User: A leucine near the end of my target, a PilZ domain-containing protein from Rhizobiaceae, sits where a strand gives way to the tail. How does my nanobody meet that site?

Target: MEQPDRRRQPRLRALKAGRAILPGGHSTFDCMIRNLSPLGAKVSFESTADIPPQFRLRLEDGTTHDCAVKWRSPREIGVEFLDALAS

Starting nanobody: QVQLVESGGALVQPGGSLRLSCAASGFTVSGLLSRWYRQAPGKEREWVAGMSSDGGYTSYEDSVKGRFTISRDDARNTVYLQMNSLKPEDTAVYYCNVYDGRHYWGQGTQVTVSS

The two are predicted to dock like this:
């Protein structure tokens, strides 16, 4: 059964701070990472208007991913990780 | 039956070129995330190149940027890796990977660049 109660499970679903690093490395944007998986994430920004269709995402543990935007809303971007590790 | 089959690996001289193919059967690669990896003797498998599910965006490991190109031919259901300006350090078994809720891997194809 998928989600039998309505309560949040925030400790099991990591809400992680991150940073989007734009091409060229000169601009960065703080973000929150919601649905992190080996292949992609949902990433929340204050605004997505200045986030390019490809960028690097840095996680708190120093891990980075080359991201391609799969979908965009005003405050969220769904990304695919082009450089995800095999396993 | 579902499989990926890599081909095109060969022995080449430094500076040479190869195109690797990764042919899929039993499923369609169009709309799926595609990647190439390589594994040199005694080393862990490393990511080389990736292509977004819509084919619009690519990314490369730093040592191959400008020399390697990932692409896809939807009519042939095949993912490619064009490798130019090959160097001895590119010697490895190359594996393609495609994901559609599970990982599909090929058996690998050997590329050897003789110094």
């Amino acid at each position: 059964m998928e989600q039998p109660d309505r309560r949040r499970q925030p400790r099991l679903r990591a809400l992680k701070a991150g940073r989007a690093i734009l091409p060229g490395g000169h601009s960065t944007f703080d973000c929150m990472i919601r649905n992190l998986s080996p292949l992609g994430a949902k990433v929340s920004f204050e605004s997505t208007a200045d986030i390019p269709p490809q960028f690097r995402l840095r996680l708190e543990d120093g891990t980075t991913h080359d991201c391609a935007v799969k979908w965009r809303s005003p405050r969220e971007i769904g990304v695919e990780f082009l450089d995800a590790l095999a396993s | 039956q579902v499989q990926l089959v890599e081909s095109g690996g060969a022995l080449v001289q430094p500076g040479g070129s190869l195109r690797l193919s990764c042919a899929a059967s039993g499923f369609t690669v169009s709309g799926l995330l595609s990647r190439w990896y390589r594994q040199a003797p005694g080393k862990e498998r490393e990511w080389v190149a990736g292509m977004s599910s819509d084919g619009g965006y690519t990314s490369y490991e730093d040592s191959v940027k400008g020399r390697f190109t990932i692409s896809r031919d939807d009519a042939r259901n095949t993912v490619y890796l064009q490798m130019n300006s090959l160097k001895p350090e590119d010697t490895a078994v190359y594996y393609c990977n495609v994901y559609d809720g599970r990982h599909y891997w090929g058996q690998g194809t050997q590329v050897t660049v003789s110094s």

Expert: That leucine is target L82, with both chains numbered sequentially rather than by an antibody scheme. The binder's W47 and S59 rest against it, R35, Y37 and W47 hydrogen-bond to the backbone running into the tail, and CDR2 engages the neighbouring strands. Every structure here, like every gain, loss or tie, is a computational estimate, not a measurement.

User: What does H103N do in the binder's CDR3?

Expert: Predicted binding is about the same. The histidine only grazes target L39, and asparagine finds no lasting partner, so little seems at stake. The mutation is not kept.

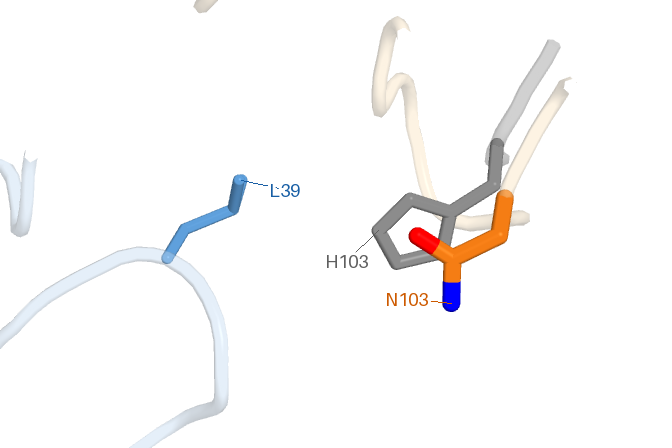
H103N beside target L39, with the old side chain gray, the new one orange and target residues blue. Dashes in these pictures mark polar contacts in a single prediction; the discussion ignores those that don't recur across predictions.

User: And S53G, in CDR2?

Expert: This candidate underperforms the starting design in silico. S53 hydrogen-bonds to target E80 through both backbone and side chain. The mutant has no reliable modelled placement, plausibly because glycine removes the hydroxyl and loosens the loop.

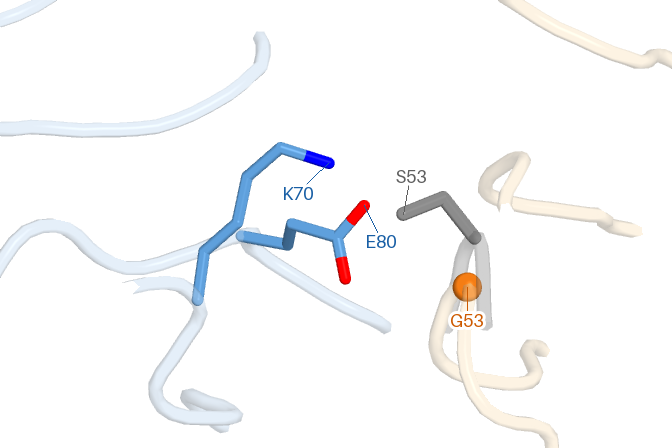
S53G with target K70 and E80.

User: What about S59L, also in CDR2?

Expert: It is predicted to bind far more weakly. S59 hydrogen-bonds to target D66 while fitting against target L82. Leucine would put a larger, nonpolar group beside that acid, which may be why no convincing complex emerges.

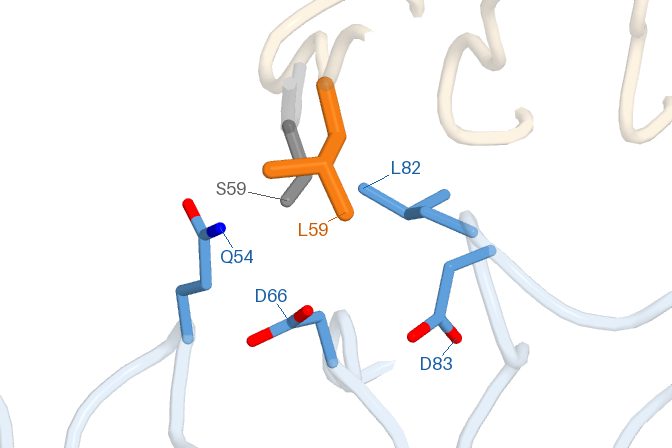
S59L among target Q54, D66 and L82.

User: Suppose CDR2 takes G50F/T58D/S59K.

Expert: That underperforms badly in silico, with no dependable binding geometry. Originally, G50 brushes target L82, the T58 backbone bonds to target Q54, and S59 bonds to target D66. Lysine could complement the acid, but it and phenylalanine both add bulk. No single mutation can be blamed.

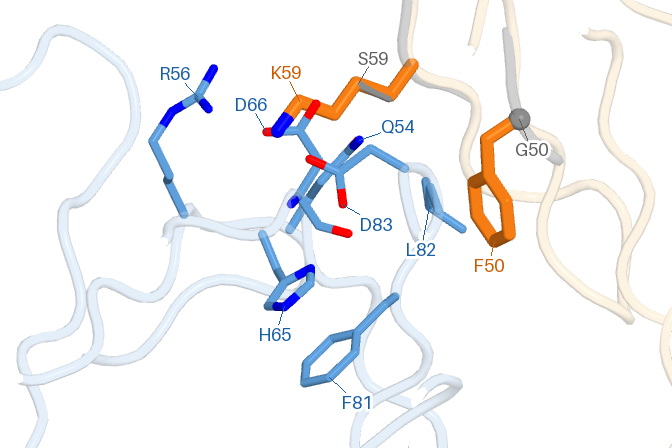
S59K and G50F overlaid on the earlier pose, near target D66 and L82.

User: How does L33K/R35Q/Y99M fare, across CDR1 and CDR3?

Expert: It is expected to bind much more weakly. L33 skims the target around L82, R35 bonds to the backbone of target F81, and Y99 leans on target L39. The new contacts are uncertain, though losing arginine's reach and tyrosine's ring could both contribute.

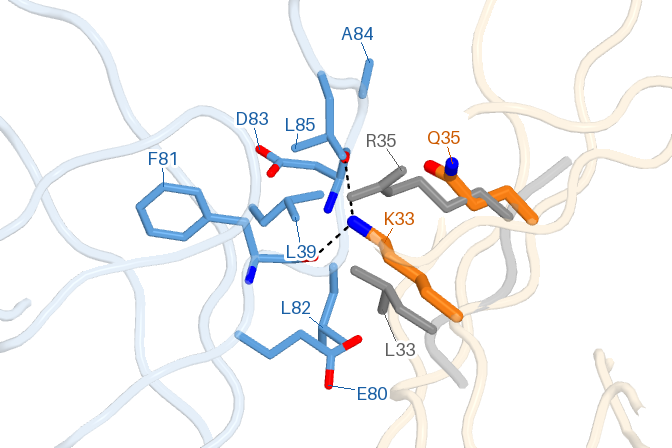
L33K and R35Q with target L39, F81 and L82.

User: What happens with R35H/Y57F/S59N?

Expert: The candidate strongly underperforms in silico and cannot be placed reliably. Phenylalanine retains the ring that CDR2's Y57 lays over target P53, Q54 and A68. The other mutations may disturb the hydrogen bonds to target F81 and D66, but their effects are not separated.

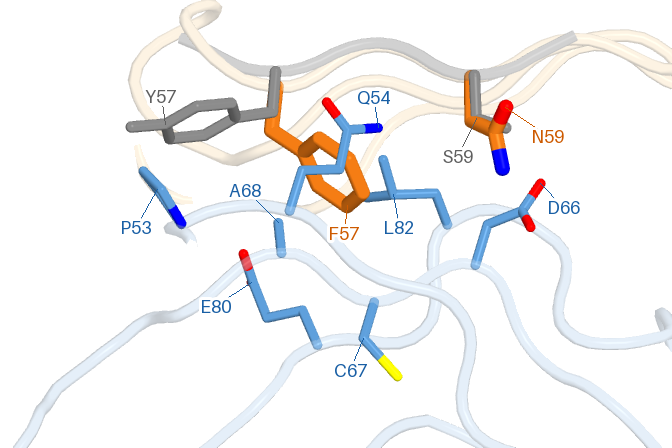
Y57F and S59N overlaid on the earlier pose, near target P53, Q54 and D66.

User: And S53K alone?

Expert: It is predicted to bind far more weakly. Lysine near target E80 suggests a salt bridge, yet no credible arrangement appears. Together with the glycine result, this suggests that the acid is best met by serine's short hydroxyl.

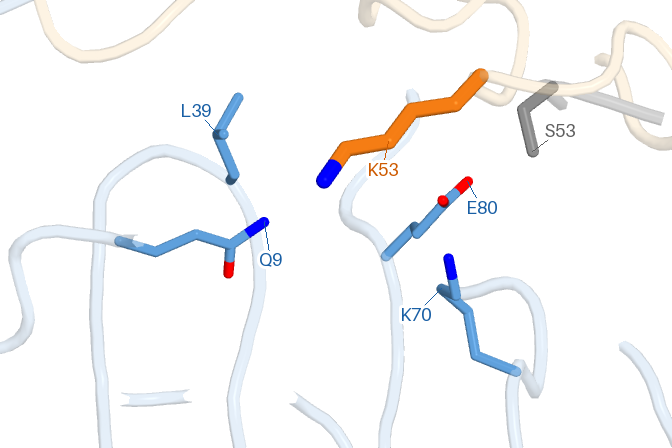
S53K with target L39, K70 and E80.

User: What does G50N do?

Expert: In silico, it underperforms by a wide margin. Glycine lies just within reach of target L82, so an added side chain may crowd the tail, although the mutant's contacts are unresolved.

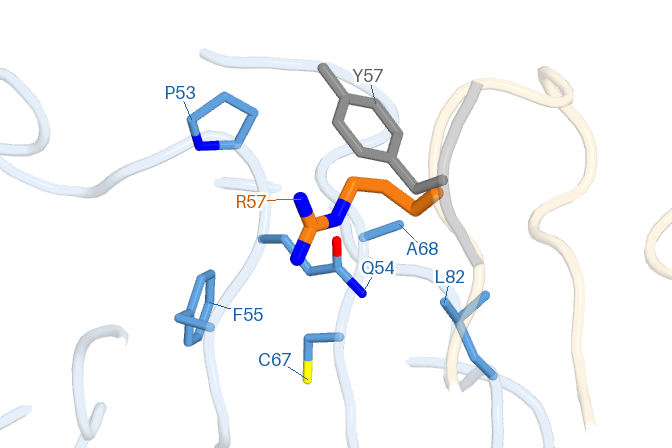
G50N overlaid on the earlier pose, near target F81, L82 and D83.

User: How about L33G/R35G/Y57R?

Expert: This one is modelled to bind much more weakly, without a settled orientation. The glycines strip away CDR1 side chains facing target F81 and the tail, while arginine replaces the ring over target P53 and A68. Any of these could matter. The starting nanobody remains the best design so far.

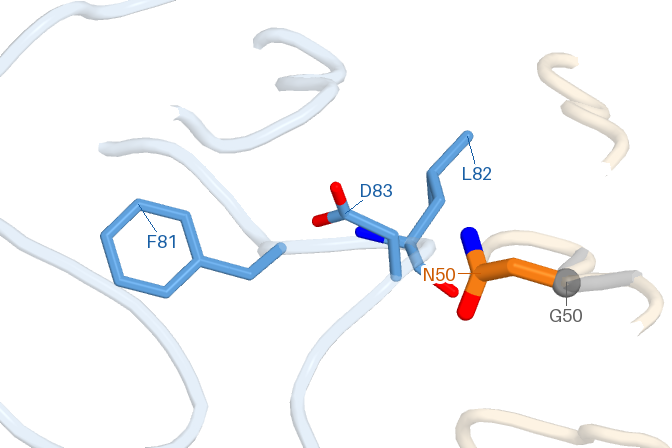
Y57R overlaid on the earlier pose, near target P53, Q54 and A68.

User: What about N97V, in CDR3?

Expert: It outperforms the start in silico and becomes the best design so far. Asparagine has no persistent target contact, and valine only brushes target A86. Elsewhere, L33 settles against target L82, H103 meets target A86, and R35 bonds to the backbone of target A84. The benefit may therefore be indirect, with a small nonpolar residue helping the tail seat.

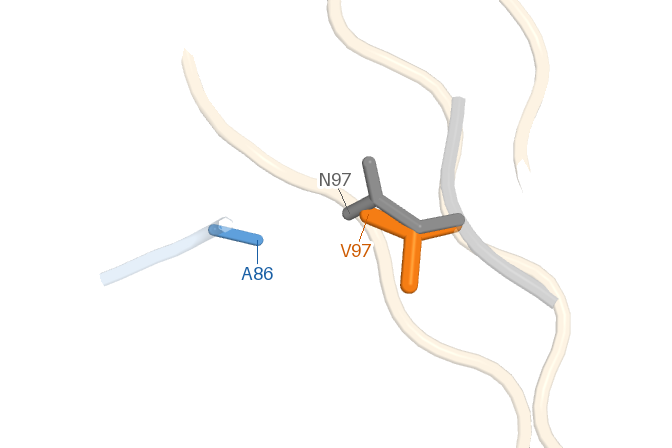
N97V near target A86, with the old binder overlaid on the new pose.

User: With V97 in place, what does L33V do?

Expert: Predicted binding hardly moves, so L33 stays. The shorter side chain rests on target E80 instead of L82, and R35 switches its backbone partner from target A84 to F81, apparently an even trade.

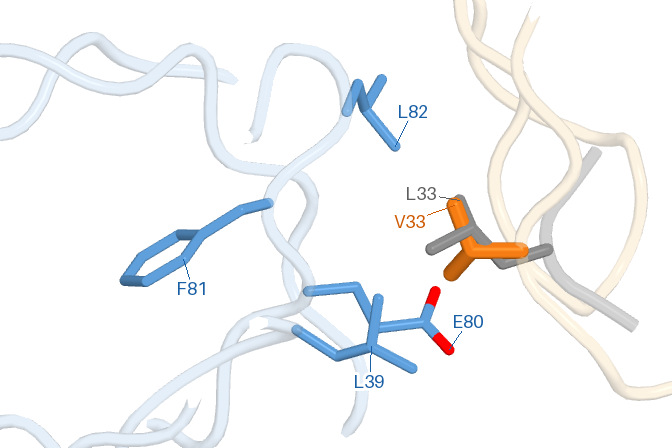
L33V with target E80, F81 and L82.

User: And G50A/S53A/Y57W?

Expert: It greatly underperforms the best design so far in silico. It adds a methyl near target L82, removes the hydroxyl facing target E80, and enlarges the ring over target P53. With no trustworthy complex, each remains a possible cause.

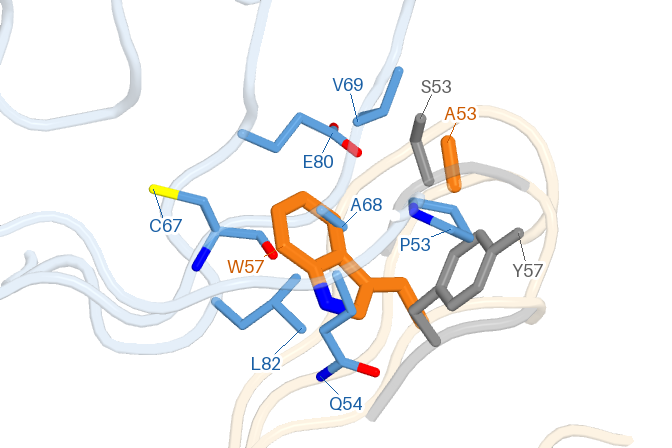
Y57W and S53A overlaid on the earlier pose, near target P53, A68 and E80.

User: How does S59L behave alongside V97?

Expert: Again it is predicted to bind far more weakly, and its placement is unclear. V97 does not appear to compensate for losing the hydroxyl that bonds to target D66.

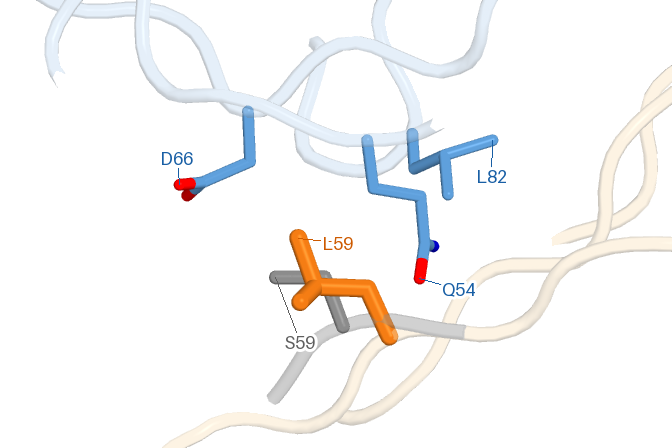
S59L with target Q54, D66 and L82.

User: What comes of L33V/D100Y/H103N?

Expert: This candidate is predicted to bind more tightly, and all three mutations join V97 in the best design so far. V33 now touches target E80 as well as L82, and R35 regains its bond to target F81. In CDR3, N103 gives up histidine's contact with target A86 and grazes target L85, while neither residue at 100 holds the target steadily. L33V and H103N were each neutral alone and D100Y is not isolated, so credit belongs to the combination.

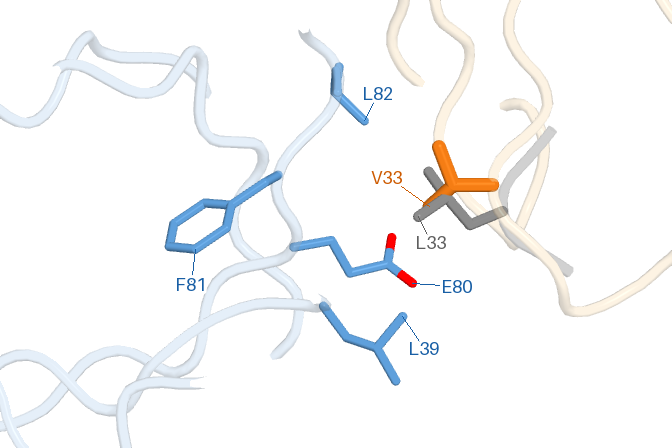
L33V with target L39, E80 and L82.

User: From there, what about Y57S?

Expert: It roughly ties in silico and is not kept. Serine still touches target Q54 but leaves target P53 and A68, and V33 loses target L82. The contacts do not explain why this costs so little.

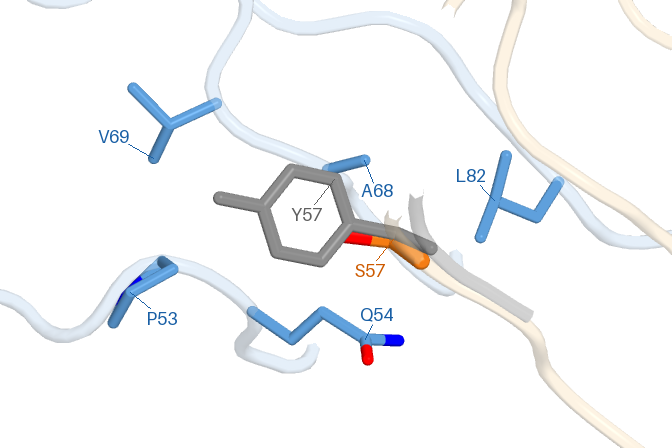
Y57S with target P53, Q54 and A68.

User: And G50S?

Expert: It is predicted to bind much more weakly. Serine presses against target L82 and bonds to its backbone, but framework W47 loses both those interactions, and S59 no longer packs against target D66. The new side chain seems to displace better contacts, consistent with crowding by the other replacements for G50.

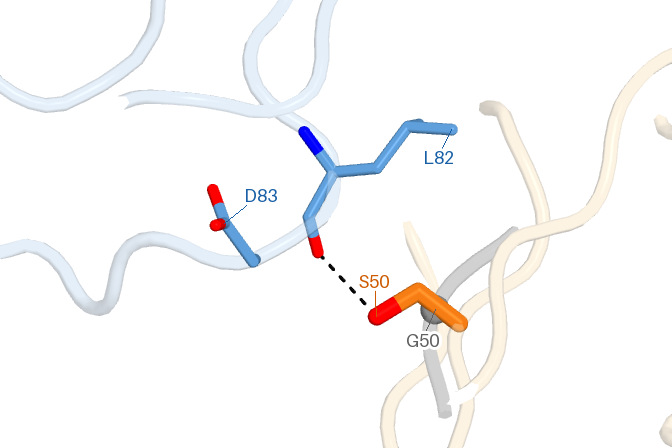
G50S with target L82 and D83.

User: What does S34T do in CDR1?

Expert: Computed binding is essentially unchanged, and S34 stays. Neither residue keeps contact with the target, so the extra methyl probably leaves the interface alone.

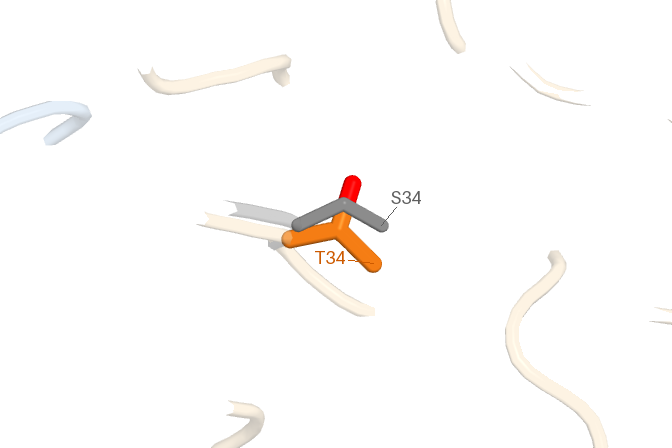
S34T, with no target residue close enough to draw.

User: Which design is best overall?

Expert: The one carrying L33V/N97V/D100Y/H103N. It is predicted to bind far more tightly than the start, with moderate confidence in the modelled interface.

Its sequence: QVQLVESGGALVQPGGSLRLSCAASGFTVSGLVSRWYRQAPGKEREWVAGMSSDGGYTSYEDSVKGRFTISRDDARNTVYLQMNSLKPEDTAVYYCVVYYGRNYWGQGTQVTVSS

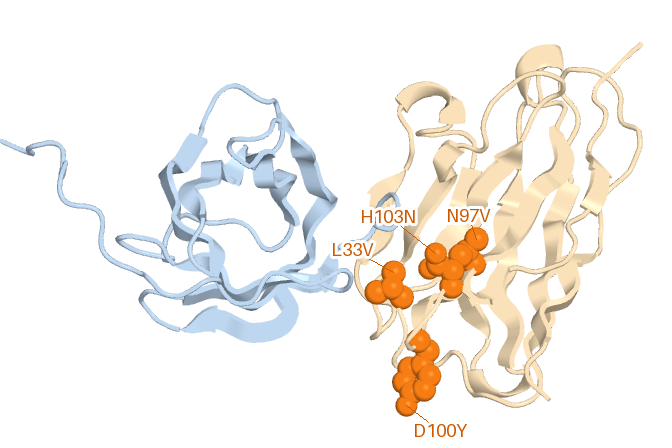
The whole final complex, with the target pale blue, the binder pale orange and side chains that differ from the start as orange spheres.

User: So what does this target want from a binder?

Expert: The predictions favor hydrogen-bond donors along the target's backbone from F81 to L85. Binder R35 reaches target F81 and D83, Y37 meets target L85, and W47 both bonds to and covers target L82. Those roles rest on modelled contacts, since Y37 and W47 are never mutated and R35 never changes alone.

In CDR2, they favor small hydroxyls facing the acids, S53 for target E80 and S59 for target D66, with glycine at 50 apparently leaving room for the tail. Valine at 97 helps, and either leucine or valine suits 33. Y99 rests on target L39, while the ring at binder 57 appears dispensable.

They argue against a side chain at 50, glycine or lysine at 53, and leucine at 59. Even a new hydrogen bond can accompany a large predicted loss when neighbouring residues give up their grip.